Designing a minibinder against prefoldin subunit 5

The target was prefoldin subunit 5, part of a chaperone that delivers newly made proteins to the chaperonin. The site ran along its long helices and took in a neighbouring strand and loop. The binder was a helical protein of 93 residues.

Target sequence: MAVSLGQLPLQQLEALRTQLEQELDFLSTSVQQLKVAQTKFVESKECLSKLNKDNAGKELLVPLTSSMYVPGHLNDVEHVMVDIGTGYYVEKTVEEAKEFFQRKIDFLTKQIEKIQPVLQEKFALKQAVTETFNARIQQQLQAMQQQQPSTSKA

Starting binder: SSKLVEVVKEIIAAYKRGEITEVELAESVKQALLEYKEEEREDREKFKRVVKEIVKLLKEVLNPEDLLFLIAEIIAEDEDIRQVFIELYKESQ

Folding the sequences together gives this model.
Amino acid sequence: MAVSLGQLPLQQLEALRTQLEQELDFLSTSVQQLKVAQTKFVESKECLSKLNKDNAGKELLVPLTSSMYVPGHLNDVEHVMVDIGTGYYVEKTVEEAKEFFQRKIDFLTKQIEKIQPVLQEKFALKQAVTETFNARIQQQLQAMQQQQPSTSKA
Amino acid sequence: SSKLVEVVKEIIAAYKRGEITEVELAESVKQALLEYKEEEREDREKFKRVVKEIVKLLKEVLNPEDLLFLIAEIIAEDEDIRQVFIELYKESQ
Repeated sequence: MAVSLGQLPLQQLEALRTQLEQELDFLSTSVQQLKVAQTKFVESKECLSKLNKDNAGKELLVPLTSSMYVPGHLNDVEHVMVDIGTGYYVEKTVEEAKEFFQRKIDFLTKQIEKIQPVLQEKFALKQAVTETFNARIQQQLQAMQQQQPSTSKA
Repeated sequence: SSKLVEVVKEIIAAYKRGEITEVELAESVKQALLEYKEEEREDREKFKRVVKEIVKLLKEVLNPEDLLFLIAEIIAEDEDIRQVFIELYKESQ
């Protein structure tokens, strides 16, 4: 059953607009969070490029707590421990870790691509609902002004 | 106590055993939700409570990024399920 926006009562138009606003807020926030996660994986992949023989033995500060660091040196620049999603760390070569992060980046891209069309559709619908609501309000205001009291004559 | 909750627990157990990936977990949970939605079309409040319990179970085993991946997969194609997640999200604020 198809229902034209122009046939909906004003209360239903307002409820639909509110629902669409909530959906758009949720979806856009979800896309933003996916992009933030993607950026973090890109940064992790870039950091792996700095683990090489040219940097072996260089001094760095190792955190013991958020407020305390000790000097240390990189001993193994060919292997890393990667959290694979459950707090369980697995040893990987640098190249294996780059591939792991690249797969995460690619999957995030696919998820963003799935949500973007839904965002575009809901935004267009919200605009149409808003325009219909505003047009109906203007029609009601004009109808009320045309109902002004008639001047009677004796 | 719900049959759907028991199904999701088995899917989570397979994930924990390394038998499926986070992508396969998301697809399996999505399909289970879709089937349950069709079986319980007339009791939306029961469906919403079951979804809330499932989200709790998933939060216990997934890091935030993988949970985000799963939710995005679930909500992308079904408007009714998407609306349930939006309501739960707003209630958690």

Nothing here was measured; every structure and outcome is a computed prediction. Each design was made from, and compared with, the best one so far, called the working design. All substitutions were in the binder.

1. R82D replaced an arginine in the binder's fifth helix that lay against target E23 and L27 and formed a salt bridge with E23, although it also sat near the like-charged target K122. The design ranked far lower, and no reliable pose emerged. Aspartate would put a negative charge beside E23 and lacks the length to cover L27, which probably accounts for the loss.

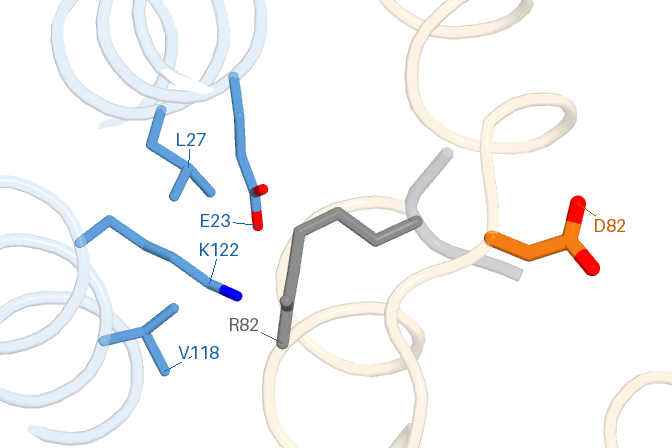
R82D, with the variant laid onto the earlier pose beside target E23, L27, V118 and K122; the old side chain is gray, the new one orange and the target's residues blue. Here and below, any dashes link polar atoms that lie close in one sampled model; the text counts only contacts that most of the models share.

2. A72F enlarged a fourth-helix alanine that rested against target Q111. Predicted affinity was essentially unchanged, and the starting binder stayed. The ring reached target S30, V31, L34 and I115, but binder F69 shifted from target L34 and L108 toward Q111, and binder R82 stopped packing against target E23. The gains and losses seem to have cancelled.

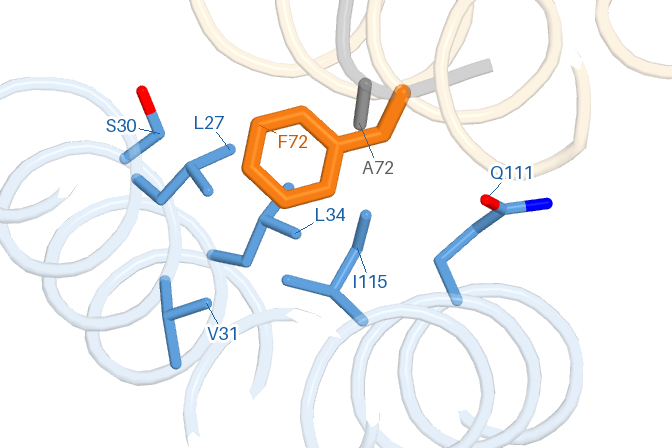
A72F among target S30, V31, L34, Q111 and I115.

3. R82N put a neutral amide in place of the arginine that paired with target E23 and covered L27. It scored below the working design, again without a dependable pose. The drop was smaller than with aspartate, which suggests that losing arginine's charge and reach was costly in itself and that an acid added repulsion.

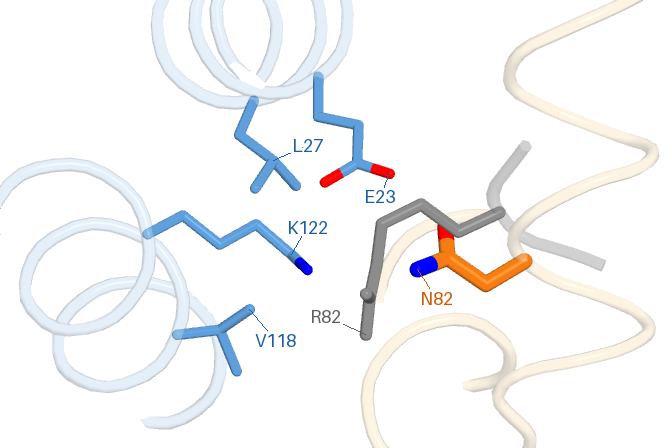
R82N near target E23, L27, V118 and K122.

4. F69H, R82A and Q83R came together. Binder F69 had sat among target L34, F41, F107 and L108, while binder R82 had made its salt bridge, and Q83 a hydrogen bond, to target E23. The design came out far behind in the prediction and could not be placed with confidence. Removing R82 may have been enough, though a polar histidine also seems ill suited to that hydrophobic patch.

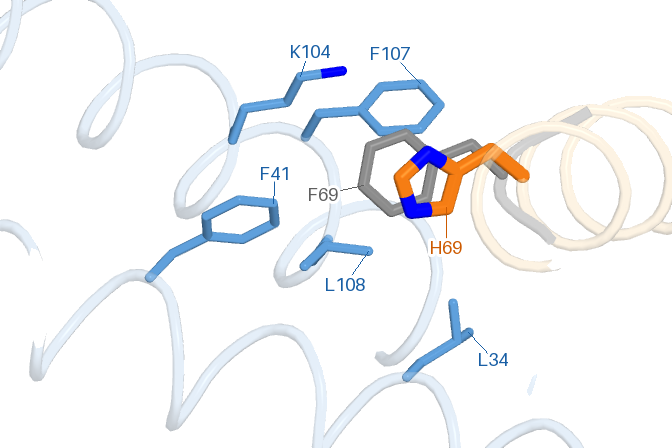
F69H with target L34, F41, F107 and L108.

5. E77D shortened a loop glutamate that had no lasting target contact, and Q83R replaced the glutamine hydrogen-bonded to target E23. The pair ranked higher and became the working design. Binder D77 formed a salt bridge with target K114, whereas R83 only grazed target Q19. The new charge pair is the more obvious explanation, but neither substitution was tested alone.

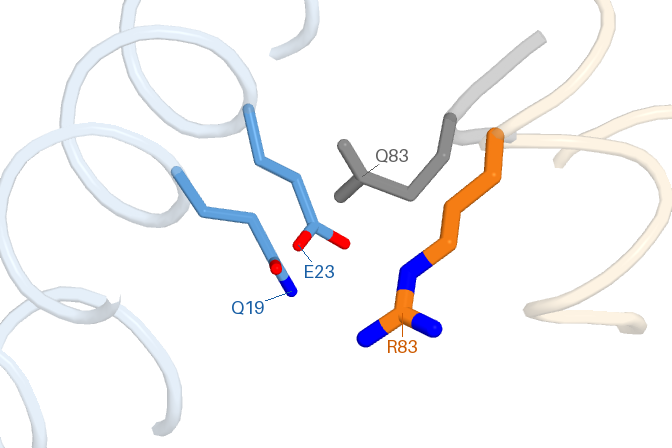
Q83R beside target Q19 and E23.

6. L62V trimmed a loop leucine that just brushed target G85, and E65R reversed the charge of a fourth-helix glutamate, by then paired with target K40. Predicted affinity was much lower. Binder V62 still skimmed G85, and R65 lay against target A37 and F41 without the salt bridge; binder F85 also left target F26. Bringing a positive charge near K40 was a likely cost, although the valine may have contributed.

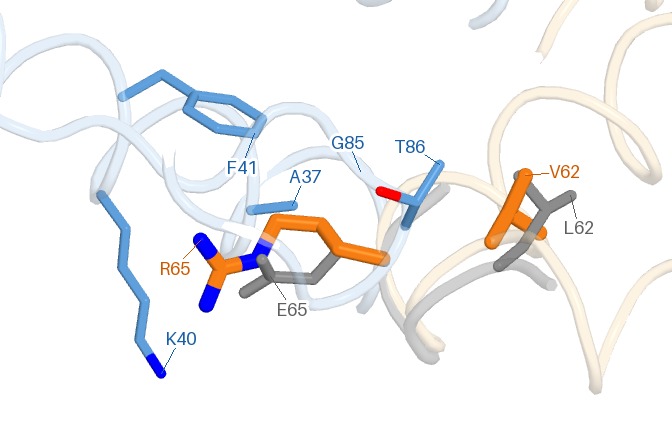
E65R and L62V with target A37, K40, F41, G85 and T86.

7. E65W and E79R replaced the glutamate paired with target K40 and a fifth-helix glutamate that paired with target K122, despite lying near the acidic target E23. Together they were predicted to destabilize the complex severely. Binder W65 settled against target A37 and K40, and R79 found no stable partner. The tryptophan's packing apparently could not make up for the lost salt bridges.

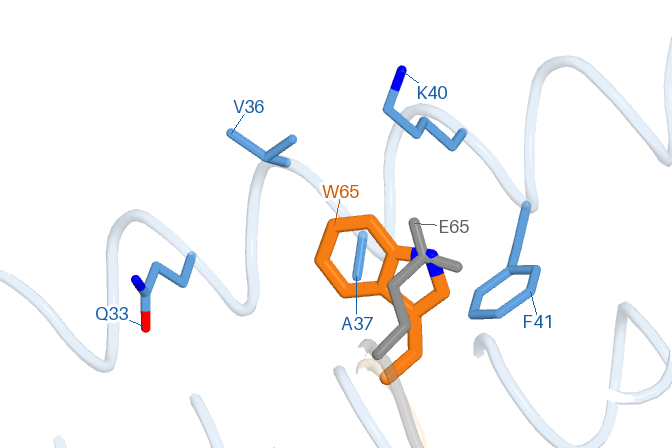
E65W against target Q33, A37, K40 and F41.

8. A26I, L68N and E79K changed a second-helix alanine at the edge of target F107, a fourth-helix leucine lying on target Q33 and L34, and the glutamate paired with target K122. The design scored below the working design. Binder I26 packed against F107, N68 hydrogen-bonded to Q33 but gave up L34, and K79 made no lasting contact. Binder E65 gained target A37, but the salt bridges from binder E22 to target R103 and from binder R82 to target E23 disappeared, as did R82's contact with L27. The losses were too scattered to assign to one substitution.

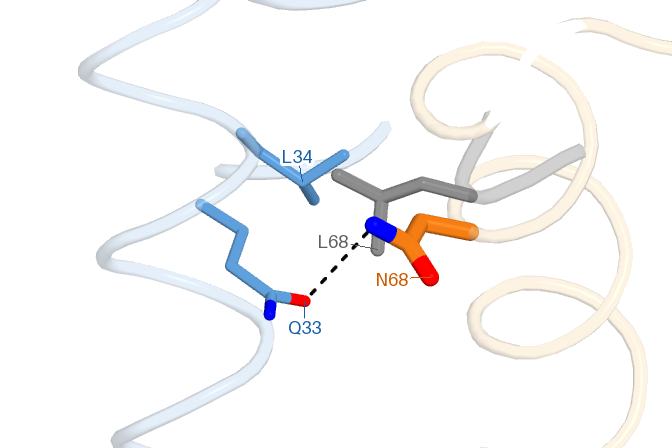
L68N next to target Q33 and L34.

9. K16R, V23I and A72V were all conservative changes. Binder K16, in the first helix, had no persistent contact; V23, in the second, lay against target R103 and F107; and A72 now touched target L34 and Q111. The design came out far ahead in the prediction, and all three were carried forward. R16 remained free and I23 kept the same partners, while V72 added target I115; binder F85 lost target F26. Valine may have filled the space without displacing its neighbours as phenylalanine had, but isoleucine could also have tightened the fit, so the credit stays with the set.

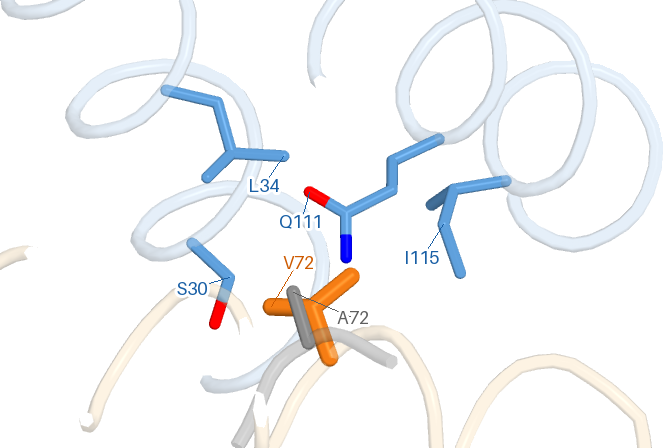
A72V among target S30, L34, Q111 and I115.

10. E40N neutralized a binder loop residue with no regular target contact. The design ranked level with the working design and was not kept. The asparagine made no steady contact either, and the loss of binder R83's touch on target Q19 had no evident cost.

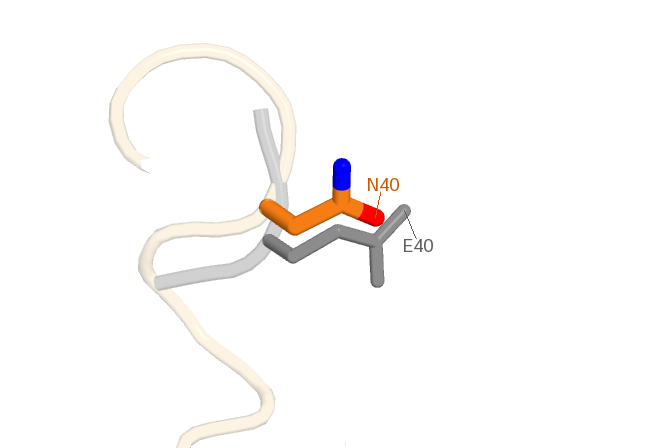
E40N, with no target residue close enough to be drawn.

11. A26V enlarged the alanine bordering target F107, and R82F put an aromatic ring in place of the arginine on target E23 and L27. Predicted affinity was far lower, and the pose was uncertain, as with every earlier replacement of R82. Bulk alone seemingly could not stand in for the charge that complemented E23, although the valine's share is unknown.

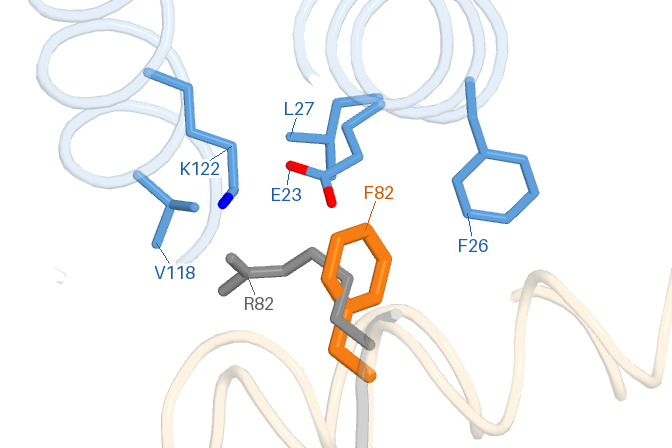
R82F near target E23, F26, L27, V118 and K122.

12. F69M replaced the fourth-helix ring that contacted target L34, A37, F41, F107 and L108, at a position that also made a backbone hydrogen bond with target Q111. The substitution was predicted to stabilize the complex and joined the working design. Methionine kept only F107, L108 and the hydrogen bond. Elsewhere, binder Y15 gained a hydrogen bond to the backbone of target I84, and binder E22 and E65 packed against target K104 and A37, respectively. A flexible side chain that was still hydrophobic may have let the surrounding interface settle more closely.

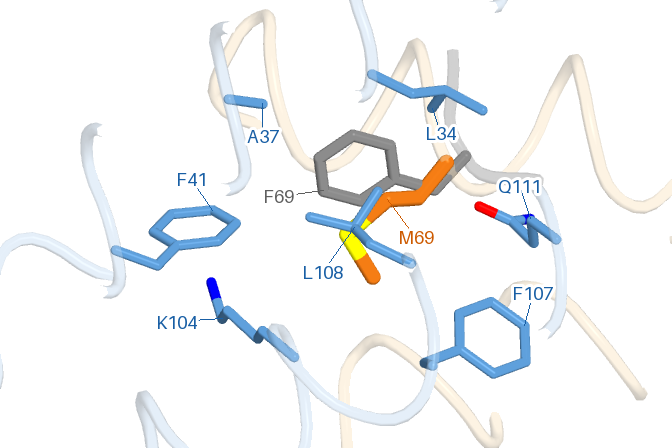
F69M with target L34, F41, F107, L108 and Q111.

13. L68P put proline into the fourth helix, where leucine had covered target Q33 and L34. The design ranked lower. Proline reached only Q33, and binder E65 lost its contact with target A37. As with asparagine here, L34 was left uncovered, a plausible cost that proline may have compounded by disturbing the helix.

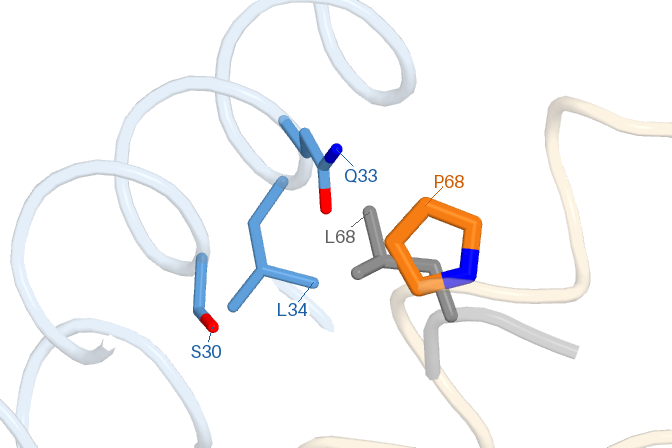
L68P beside target S30, Q33 and L34.

14. K90Q removed the charge from a fifth-helix lysine lying against target Q22. It scored about the same as the working design, which was retained. Glutamine held the same contact, and binder R16 picked up a hydrogen bond to target T86. The lysine's charge appeared dispensable.

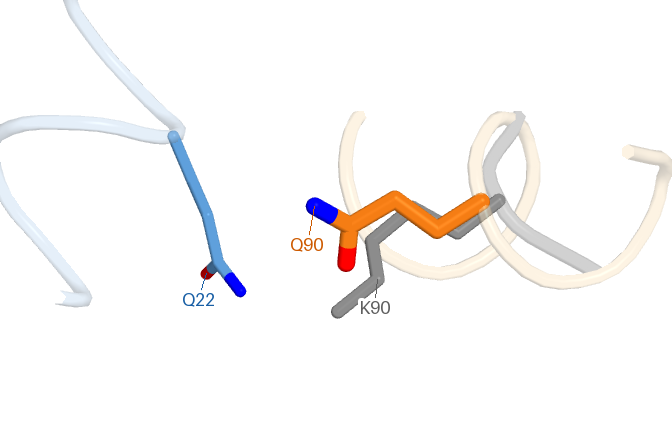
K90Q against target Q22.

15. E22I, I54A and K90Q changed a second-helix glutamate with salt bridges to target R103 and K104, a third-helix isoleucine with no steady target contact, and the lysine on target Q22. The design came out even in the prediction and was set aside. Binder I22 only brushed K104, A54 stayed clear of the target, Q90 just reached Q22, and binder T21 lost R103. The contacts do not explain why losing those salt bridges cost so little.

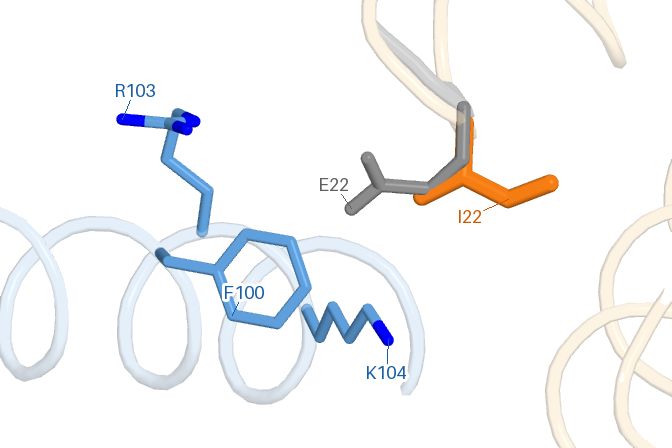
E22I near target F100, R103 and K104.

16. L62S replaced the loop leucine that skimmed target G85 and T86, and E79D shortened the glutamate paired with target K122. The design scored far below the working design. Neither new residue held a contact, and the binder adopted a different pose. Aspartate may have been too short to reach K122, or the leucine may have supported its own loop; the two effects could not be separated.

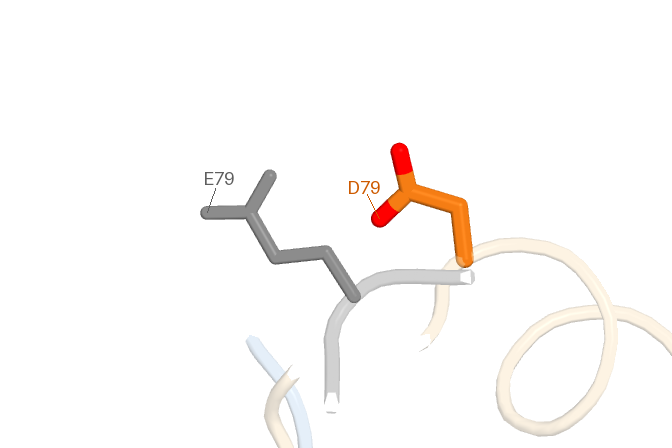
E79D, with the old binder laid onto the new pose and no target residue close enough to be drawn.

17. G18Q, Y89W and K90Q altered a loop glycine with no stable contact, a fifth-helix tyrosine on target F26, and the lysine on target Q22. Predicted affinity hardly moved, so none was kept. Binder W89 and Q90 retained those partners, while binder Q18, Y15 and R16 packed against target V90, I84 and Y88, respectively. Either ring seemed to suit F26, and the extra contacts at the edge brought no net gain.

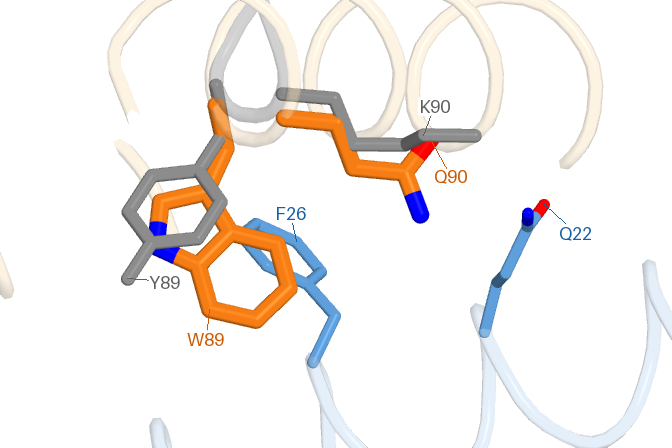
Y89W and K90Q with target F26 and Q22.

18. G18Q was then made alone, giving a side chain to the glycine that had no lasting hold on the target. It ranked alongside the working design and was not adopted. The glutamine only grazed target I84 and K92, probably too lightly to matter.

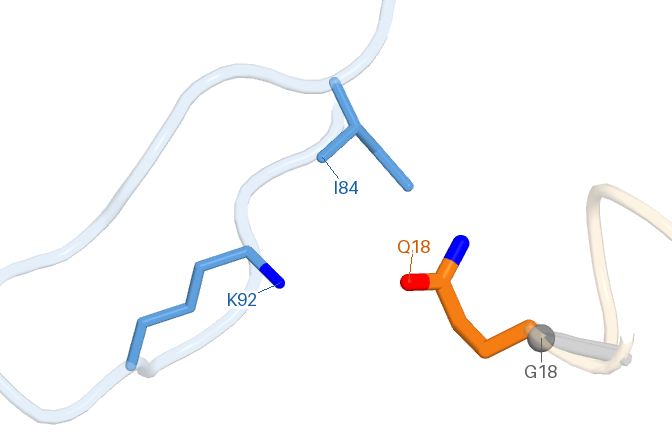
G18Q near target I84 and K92.

The best binder was design 12, which carried K16R, V23I, F69M, A72V, E77D and Q83R. It ranked far higher than the start, and its interface was predicted with confidence.

Final binder: SSKLVEVVKEIIAAYRRGEITEIELAESVKQALLEYKEEEREDREKFKRVVKEIVKLLKEVLNPEDLLMLIVEIIADDEDIRRVFIELYKESQ

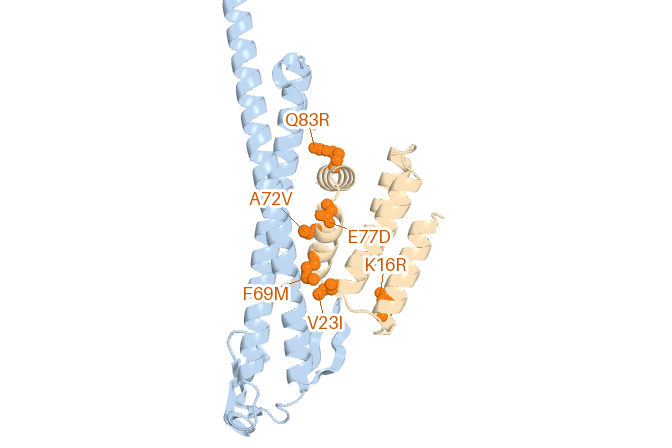
The whole final complex, with the target pale blue, the binder pale orange and the side chains that differ from the start as orange spheres.

For this target, the predictions favor a hydrophobic centre of moderately sized side chains. That means binder L68 over target L34, a flexible methionine at 69 against target F107 and L108, and valine at 72 between target L34 and I115, with binder I23 also on F107. The valine and isoleucine were only tested as part of a set. Further along, binder I75, I86 and an aromatic residue at 89 covered target F26.

Around that centre, the predictions favor complementary charges. The clearest case was arginine at binder 82, facing target E23 and L27. Glutamates at binder 65 and 79 suited target K40 and K122, and aspartate at 77 suited target K114, though each was changed only alongside other substitutions. Binder D66 paired with target K104 and was never varied. Binder positions 18, 40 and 90 tolerated the changes tried, as did 22 and 54 in combination.

The predictions argue against replacing R82, especially with an acid, and against proline at 68. Less directly, they discourage polar residues at 68 or 69, positive charges facing the target's lysines, and shortening L62 or E79. More contacts were not always an advantage: phenylalanine at 72 added them for no predicted gain, while methionine at 69 touched less of the target and ranked higher.